# Designing a minibinder against Pseudonocardia GlcG

The binder covers a mostly hydrophobic surface of the GlcG protein from Pseudonocardia, made of helices and their adjoining loops. Acidic side chains lie at its edges, and the target's N-terminal segment runs alongside.

Target sequence: MCNRFASVNAQPTEKEGLMNQSSALTVDLALQLVRSTLEIAAAETTGVAVVVVDSGGRVVSGARADGVGWVNWEVATRKAVAAATLGAPTHAVRAMASEDPVLAAAVDGVEQVLVVPGGFPVRAGDATVGGIGIAGGHYTQDQQIGEKALAAAASS

Starting binder, 82 residues: GEEEKEEFVKAVKEAIEKIRELWEKGEAKGVKEVVKKGDREIHIQPLANNLIFVYQPGKKQLLFVMPIKEDPDEFLEFLKKN

Computed backbone of the complex, before any changes:
């Protein structure tokens, strides 16, 4: 059975002076998120891979901490894509799917997506403009690191 | 047939509107609509600021995501054609 998904994106900017293109993920934000994630993970003695994707699921930035196996890059990428396309943290999707076999089958059948904690949407206002994925620790650590990285970016 | 498809699409539109209304009231937690007409089936539920659709579960199923505030007309046209 082949799962397919599509995202209908209608993000007209309503802010002063901003054009529809300004609601896209910027490389500066994507790099900031990667740096913050690696710093937070290192402070907690956790080696991770972190990947940031745009709304189409294409990698904008990413890094692997020294000594982290490249498989974690693949896992982080799929978490990022999941969050970008579903518009919700991967732990929230997994919680909903755990009580809904139809939803579970649908999301678990998409090869480019991994609904495991550690993926988060990157937002501009109400719009999802990308996703970030973290992998390398226990998935609850990956989740906590992601939460802290996004909170730090929002404070800048 | 064509009549059954049109009834399906109308019911899907009504389900979207029902969920959106609950979402605007802050009452969307746990809400899910299932629309079945003839051989067509779709499951619809809100998550965060989106609607998640699973069309034709257990078959060649398709997963769709749409911002909950967005006009569903393009999605409904897809359903009419498929």
């Amino acid at each position: 059975m082949c799962n397919r998904f599509a995202s209908v994106n209608a993000q007209p900017t309503e802010k002063e002076g901003l054009m529809n293109q300004s609601s896209a993920l910027t490389v500066d934000l994507a790099l900031q998120l990667v740096r913050s994630t690696l710093e937070i993970a290192a402070a907690e003695t956790t080696g991770v891979a972190v990947v940031v994707v745009d709304s189409g699921g294409r990698v904008v930035s990413g890094a692997r901490a020294d000594g982290v196996g490249w498989v974690n890059w693949e896992v982080a990428t799929r978490k990022a894509v999941a969050a970008a396309t579903l518009g919700a943290p991967t732990h929230a999707v997994r919680a909903m799917a755990s009580e809904d076999p139809v939803l579970a089958a649908a999301v678990d059948g998409v090869e480019q997506v991994l609904v495991v904690p550690g993926g988060f949407p990157v937002r501009a206002g109400d719009a999802t403009v990308g996703g970030i994925g973290i992998a390398g620790g226990h998935y609850t650590q990956d989740q906590q690191i992601g939460e802290k990285a996004l909170a730090a970016a929002a404070s800048s | 047939g064509e009549e059954e498809k049109e009834e399906f699409v109308k019911a899907v539109k009504e389900a979207i509107e029902k969920i959106r209304e609950l979402w605007e009231k802050g009452e969307a937690k746990g809400v899910k609509e299932v629309v079945k007409k003839g051989d067509r089936e779709i499951h619809i539920q809100p998550l965060a600021n989106n609607l998640i659709f699973v069309y034709q579960p257990g078959k060649k199923q398709l997963l769709f995501v749409m911002p909950i505030k967005e006009d569903p007309d393009e999605f409904l046209e897809f359903l009419k054609k498929n």

All structures here are computed, and effects on binding are read from those models rather than measured. Every mutation is in the binder, and each mutant is compared with the parent, the best design up to that point.

In the starting model, the binder's second and third strands face the target's helices, with Leu47 against target Ala88, Val93 and Met96. Binder Leu63 and Val65, on the fourth strand, form backbone hydrogen bonds with the target's N-terminal segment. Binder Lys32 and Lys69 make salt bridges to target Asp100 and Asp126, respectively.

1. Phe64Ala with Pro67Glu is predicted to bind far worse, and the starting design remains the parent. In the parent, binder Phe64 rests on target Ala6, while Pro67 only grazes target Val8. The mutant has no reliable placement on the target. Losing a large hydrophobic ring and a backbone-restraining proline could unsettle the fourth strand, though their effects cannot be separated.

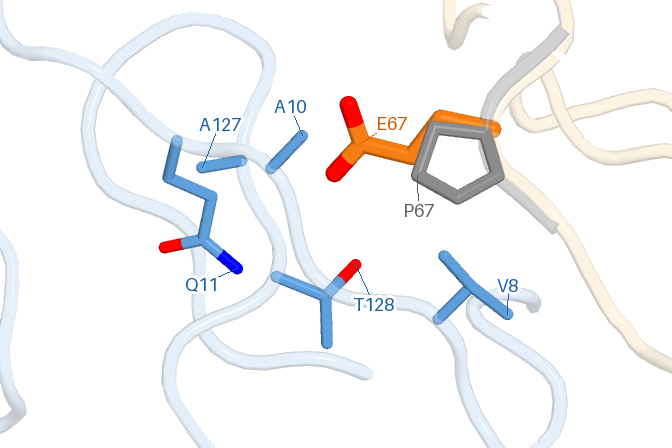
Pro67Glu near target Val8, Ala10 and Gln11, with the mutant laid onto the parent's pose; in close-ups the old side chain is gray, the new one orange and the target's residues blue. Here and below, any dashes link polar atoms that lie close in one sampled model; some don't hold up in repeat predictions, and the text doesn't count them.

2. Lys59Leu and Glu70Gln give a mutant predicted to bind far worse, so neither is kept. Binder Glu70 touches target Ala10 and hydrogen bonds to its backbone, and Lys59 brushes target Met1; neither replacement holds a steady contact. The binder shifts, bringing Val54 against target Leu103 but taking Pro57 off target Val102 and Leu63 off target Phe5. These losses away from the mutated loops may contribute to the decline.

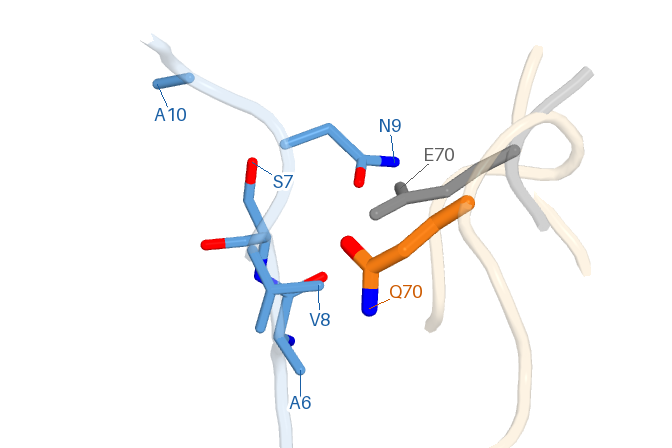
Glu70Gln beside the target segment from Ala6 to Ala10.

3. With Val54Leu and Glu70Phe, predicted binding is much worse, and the parent stands. Binder Val54 sits on the third strand against target Val102 and Ala106. Leucine reaches farther and might crowd that helix, while phenylalanine cannot reproduce the hydrogen bond from Glu70 to target Ala10. Both ideas are tentative because the mutant's position is uncertain.

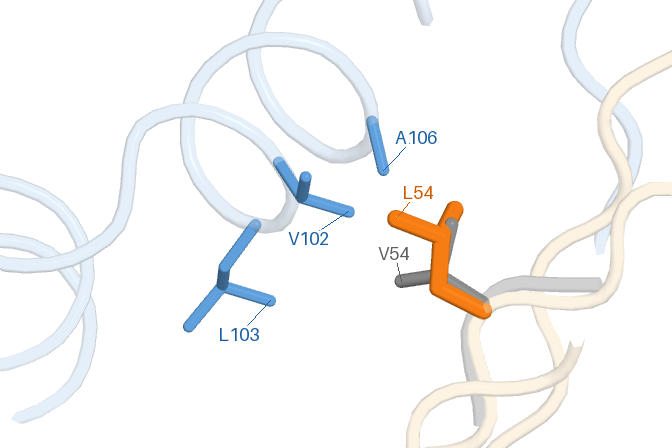
Val54Leu with target Val102, Leu103 and Ala106, the mutant laid onto the parent's pose.

4. The Ala48Ile, Glu70Arg mutant is predicted to bind far worse and is dropped. Binder Ala48 lies in a loop, just within reach of target Gly87, Ala88 and Arg123, where a branched side chain may lack room. Arginine reverses the charge that Glu70 presents to the backbone of target Ala10. No dependable complex emerges to show which change matters.

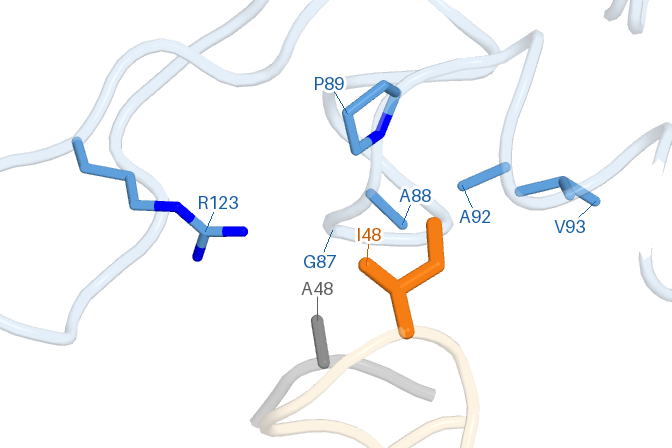
Ala48Ile near target Gly87, Ala88 and Arg123, the mutant laid onto the parent's pose.

5. Lys32Leu, Leu47Tyr and Leu62Phe together are predicted to bind worse, leaving the parent unchanged. Binder Leu32 still touches target Asp100 but cannot form a salt bridge. Tyr47 keeps target Ala88 and Met96 and trades Val93 for Pro89 and Ala92, while position 62 moves from target Arg4 to Ser7. In the shifted complex, binder His43 hydrogen bonds to target Asp100, but Asn50 loses its bond to the backbone of target Leu86, and Pro57 and Leu63 lose hydrophobic contacts. The new contacts apparently do not repay the old.

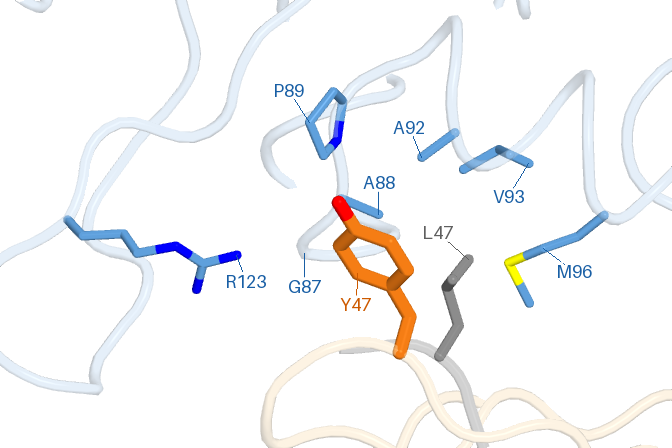
Leu47Tyr among target Ala88, Pro89, Ala92, Val93 and Met96.

6. Combining Lys60Leu, Leu62Phe and Leu63Phe makes predicted binding far worse, and none is retained. In the parent, binder Lys60 skims target Cys2 and Leu62 lies against target Arg4. Leu63 both pairs with the target's backbone and fits against its Phe5, Ala106 and Val107. A rigid ring may suit that spot poorly, but the mutant has no trustworthy pose in which to check.

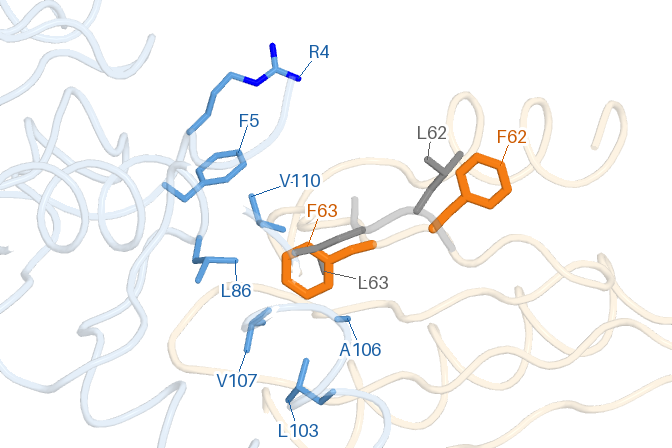
Leu63Phe and Leu62Phe with target Arg4, Phe5, Ala106 and Val107.

7. Gln61Glu is predicted to bind better and becomes the parent. Binder Gln61, in the loop before the fourth strand, touches target Met1 and hydrogen bonds to target Asn3. Glu61 instead lies against target Ala106 and hydrogen bonds to its backbone, and the binder shifts so that Val54 reaches target Leu103. This lone mutation owns the gain, which plausibly comes from engaging a helix in place of a mobile chain end.

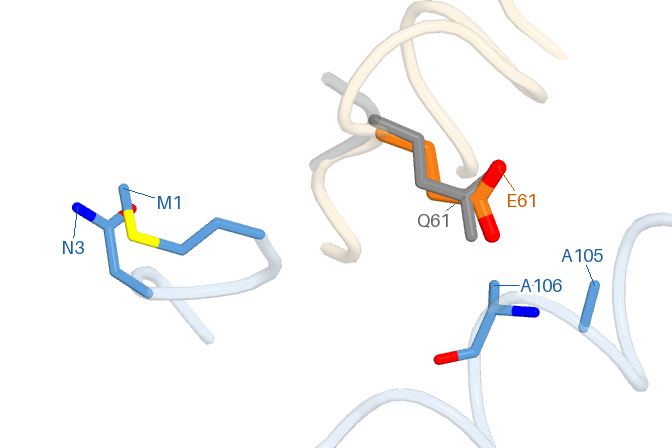
Gln61Glu with target Met1, Asn3, Ala105 and Ala106.

8. Ile52Leu with Glu61Pro is predicted to bind better, and both pass into the next parent. On the third strand, Ile52 only brushes target Met96 and Leu103, whereas Leu52 settles against Leu103. Binder Pro61 keeps the contact with target Ala106 without the hydrogen bond. Binder Asn50 loses its bond to target Leu86, and Val54 leaves target Leu103. Better hydrophobic fit or a stiffer loop could outweigh these losses, but neither mutation is tested alone.

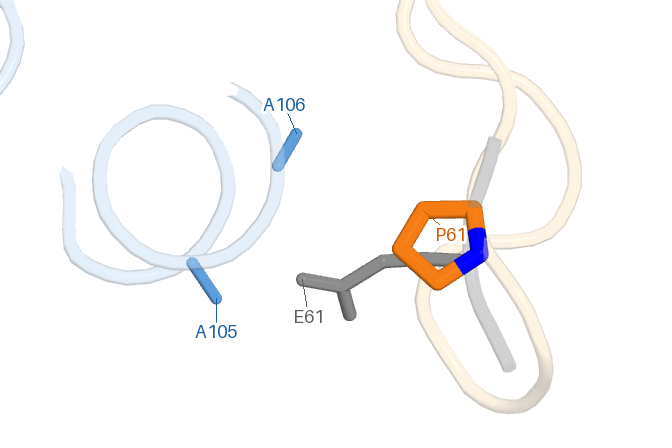
Glu61Pro beside target Ala105 and Ala106.

9. For Asn50Gln, Glu74Lys and Phe75Tyr, the prediction is much worse binding, so the parent stays. Position 50 barely reaches target Leu86 and Gly87 either way. In the parent, the binder's second helix holds the target's N-terminal segment, with Glu74 hydrogen bonded to the backbone of Arg4 and Phe75 against Phe5. In the shifted mutant, Lys74 only grazes target Gln11, Tyr75 meets target Val8 and Asn9, and binder Leu63 loses its backbone pairing with target Val8. The segment seems to slide into a less favorable alignment.

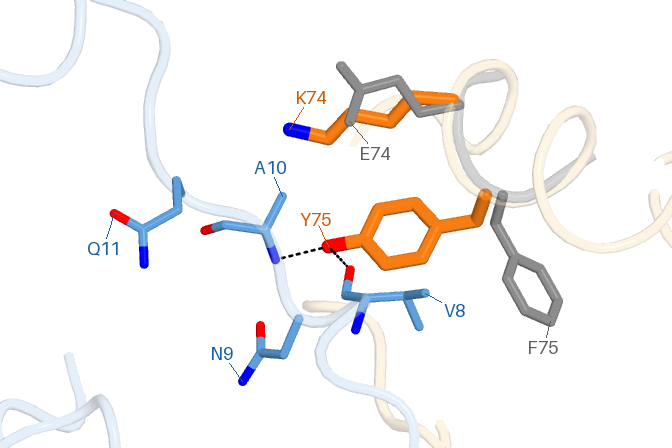
Glu74Lys and Phe75Tyr with target Val8 through Gln11, the parent laid onto the mutant's pose.

10. The mutant carrying Gly1Ser, Gln45Trp and Glu70Val is predicted to bind better and takes over as parent. On the second strand, Gln45 touches only target Met96. Trp45 spreads across target Met96, Asp100 and Leu103 and hydrogen bonds to Asp100, as suits a broad hydrophobic ring bearing an NH donor. Binder Asn50 regains its bond to target Leu86, and Lys69 its salt bridge to target Asp126. Ser1 and Val70 have no steady target contact, and the parent's salt bridge from Glu70 to target Arg4 is gone, so glutamate at 70 is dispensable here. Tryptophan is the likeliest source of the gain, although it is not isolated.

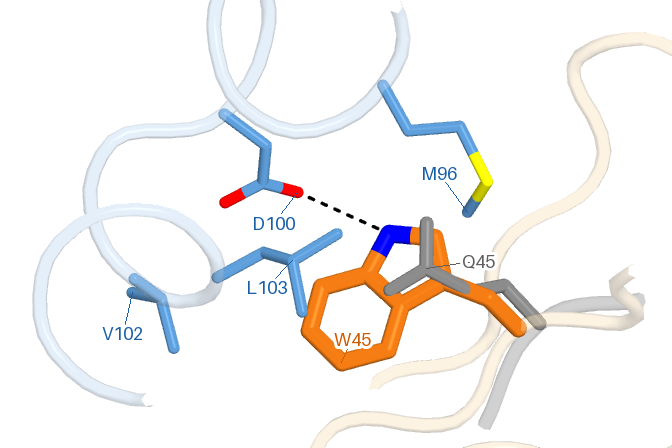
Gln45Trp with target Met96, Asp100, Val102 and Leu103.

11. Leu47Ala plus Pro72Val is predicted to bind far worse and is set aside. Binder Leu47 spans target Ala88, Val93 and Met96, but alanine reaches only Met96. Neighboring binder Ala48 now meets target Ala88, while Lys69 loses its salt bridge to target Asp126. Position 72 makes no steady contact in either design, so the underfilled hydrophobic site is the natural suspect, though removing proline could affect the binder's second helix.

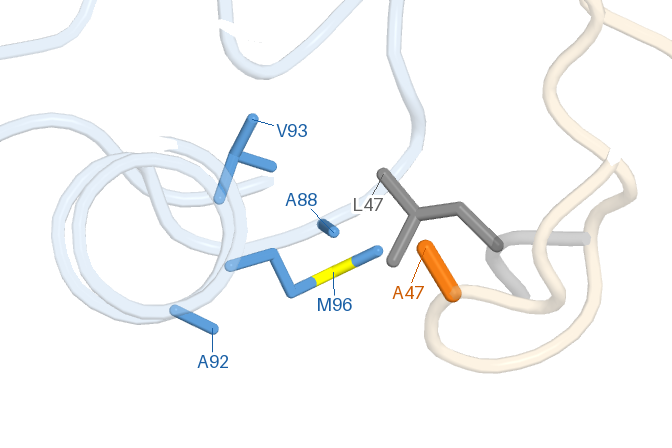
Leu47Ala with target Ala88, Ala92, Val93 and Met96.

12. His43Gln, Leu63Phe and Glu74Ile yield far worse predicted binding, and the parent is kept. In this parent, binder His43 leans on target Val102, Leu63 touches target Val107, and Glu74 has no steady partner. The mutant cannot be placed with confidence. That happens in both mutants carrying Phe63, hinting at a poor fit, although each has other mutations.

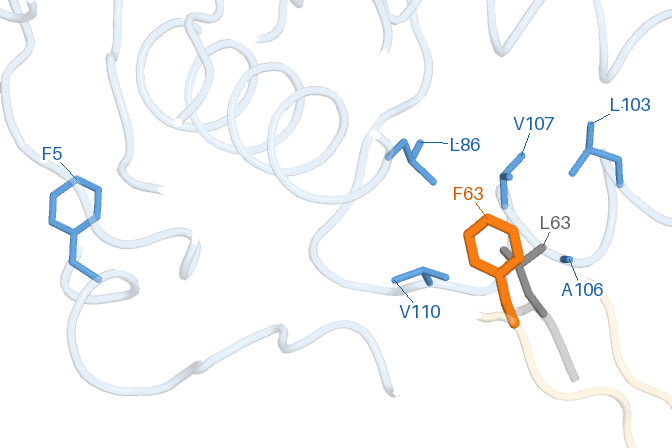
Leu63Phe near target Phe5, Leu86, Ala106 and Val107.

13. With His43Ser, Glu74Lys and Phe75Leu, the binder is predicted to bind much worse, and all are discarded. The short Ser43 hardly reaches target Val102, which binder Pro57 also leaves as the pose shifts. Binder Phe64 loses target Phe5, while Pro61, Leu62 and Leu63 pick up contacts with target Asn3 or Arg4. Positions 74 and 75 have no steady target contact before or after. Uncovering Val102 probably costs something, and Phe75 may also support the binder's own fold.

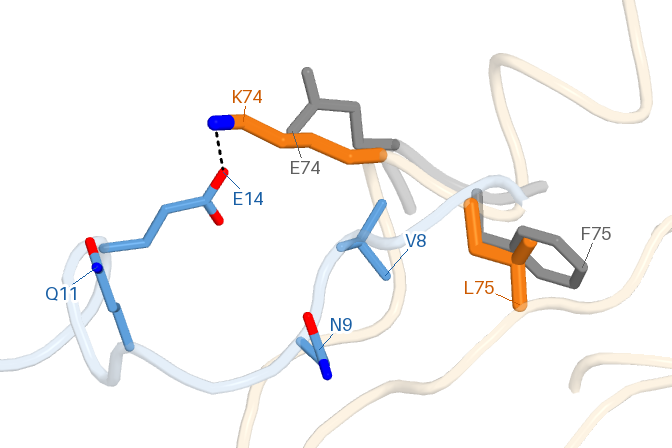
Glu74Lys and Phe75Leu with target Val8, Asn9, Gln11 and Glu14.

14. Leu62Val with Glu74Leu is predicted to bind worse and does not replace the parent. Neither original residue holds the target steadily, and of the replacements only Val62 brushes it, at Arg4. The binder shifts, and its Phe64 loses target Phe5. Contacts at the mutated positions do not explain the outcome, so the effect may be indirect.

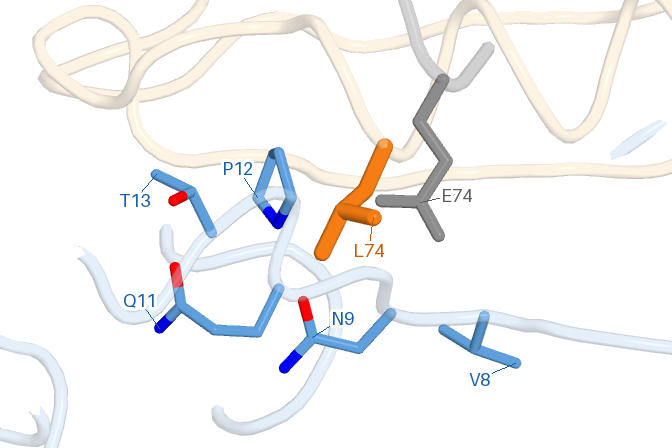
Glu74Leu with target Val8, Asn9, Gln11, Pro12 and Thr13.

15. Asn50Leu alone is predicted to bind worse, so asparagine stays. At the start of the third strand, binder Asn50 hydrogen bonds to the backbone of target Leu86. Leucine touches target Gly87 but has no polar group to make that bond, and binder Lys69 also loses its salt bridge to target Asp126. This exposed backbone seems to prefer a short polar partner.

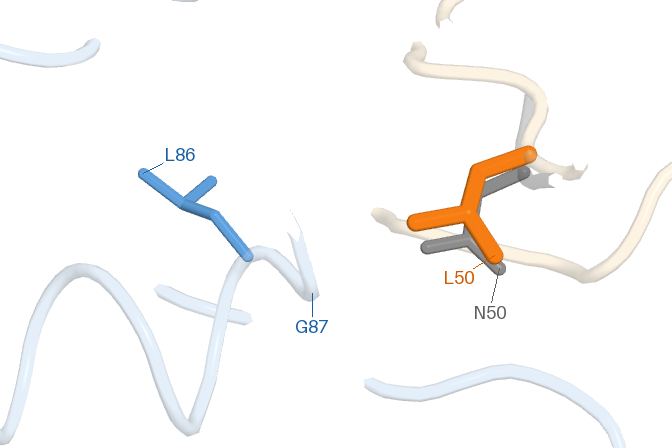
Asn50Leu beside target Leu86 and Gly87.

16. Trp45Met, Leu63Val and Lys69Tyr are together predicted to bind far worse, and the parent carries on. Methionine cannot supply tryptophan's hydrogen bond to target Asp100, valine has less reach toward target Val107, and tyrosine has no positive charge for target Asp126. Any of these could matter, and the mutant has no reliable pose to tell them apart.

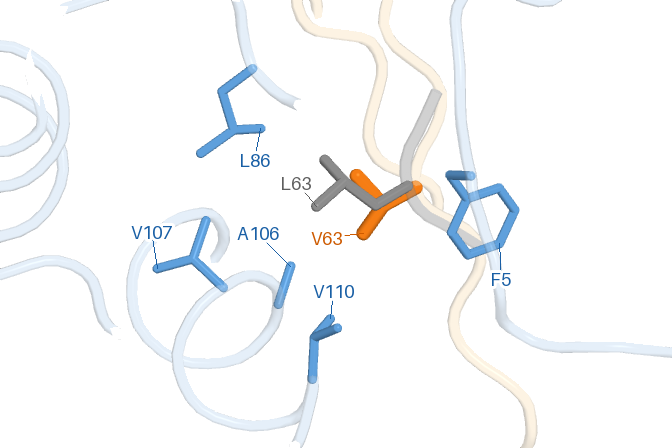
Leu63Val near target Leu86, Ala106 and Val107, the mutant laid onto the parent's pose.

17. Predicted binding is far worse for Asn50Glu, Leu52Ala and Asp71Met, which are not kept. In the parent, binder Asn50 bonds to the backbone of target Leu86, Leu52 lightly touches target Leu86 and Leu103, and Asp71 has no steady contact. Glutamate is longer than asparagine and lacks its hydrogen-bond donor, and alanine may leave a gap at 52. The mutant's placement is too uncertain to confirm either idea.

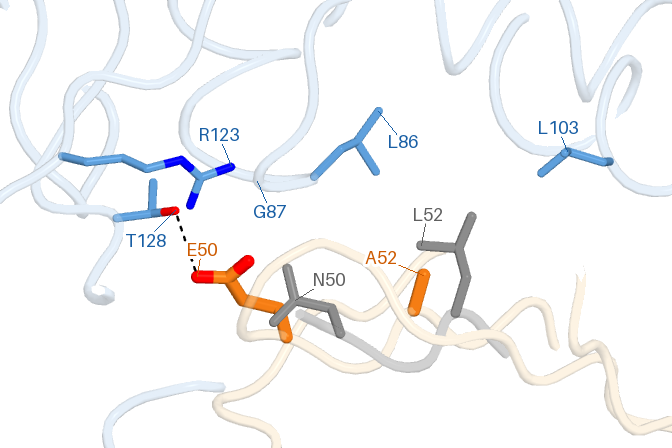
Asn50Glu and Leu52Ala with target Leu86, Gly87 and Leu103.

18. The Arg40Met, Val65Ala, Met66Tyr mutant is predicted to bind worse, and the parent is retained. Binder positions 40 and 66 have no steady target contact in either design. Ala65 still touches target Leu86, and binder Leu47 adds target Ala92. Alanine offers less hydrophobic surface and favors a strand less than valine does, but the contacts alone do not account for the decline.

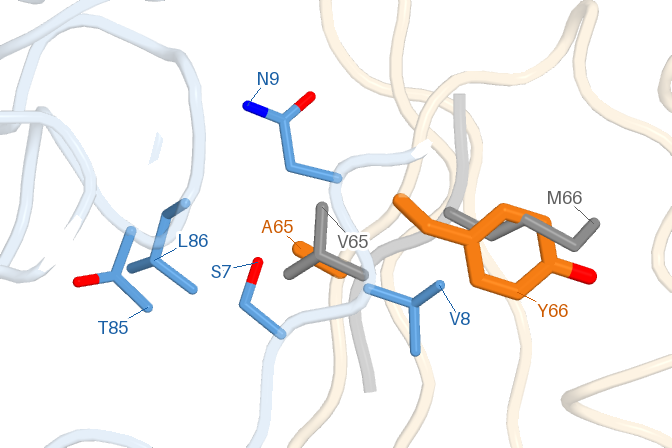
Val65Ala and Met66Tyr with target Val8, Asn9, Thr85 and Leu86.

The best design overall is mutant 10, which differs from the start by Gly1Ser, Gln45Trp, Ile52Leu, Gln61Pro and Glu70Val. It is predicted to bind far better than the starting design, and its interface is modelled with confidence.

Final binder: SEEEKEEFVKAVKEAIEKIRELWEKGEAKGVKEVVKKGDREIHIWPLANNLLFVYQPGKKPLLFVMPIKVDPDEFLEFLKKN

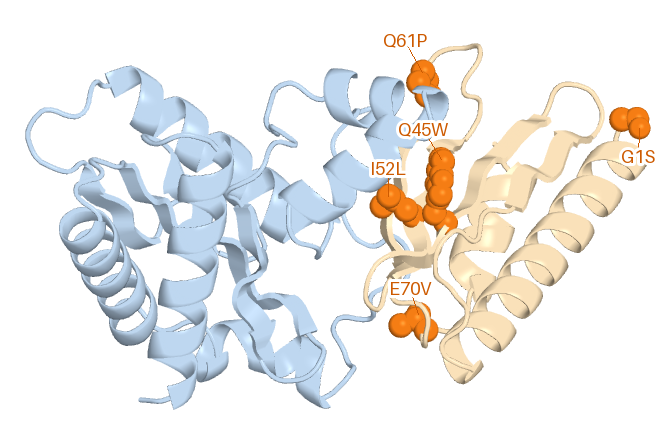
The whole final complex, with the target pale blue, the binder pale orange and the side chains that differ from the start as orange spheres.

Against this target, the predictions favor close hydrophobic coverage of the helices. Binder position 45 suits tryptophan, which covers target Met96 and Leu103 while hydrogen bonding to Asp100. Position 47 suits leucine against target Ala88, Val93 and Met96; mutants with either alanine or tyrosine there fare worse. Binder His43, Val54 and Pro57 surround target Val102, and Leu63, Phe64 and Val65 meet target Val107, Phe5 and Leu86, respectively. Leucine at 52 and proline at 61 are favored as a pair.

Around the edge, the predictions favor lysines at binder positions 32 and 69 for target Asp100 and Asp126, and asparagine at 50 for the backbone of target Leu86. Contacts with the target's N-terminal segment change from model to model and are a weak basis for design. The models argue against a hydrophobic residue at 50 and, less firmly because those mutations come in groups, against resizing Leu47 or Leu63, shrinking His43 or Phe64, or removing either lysine.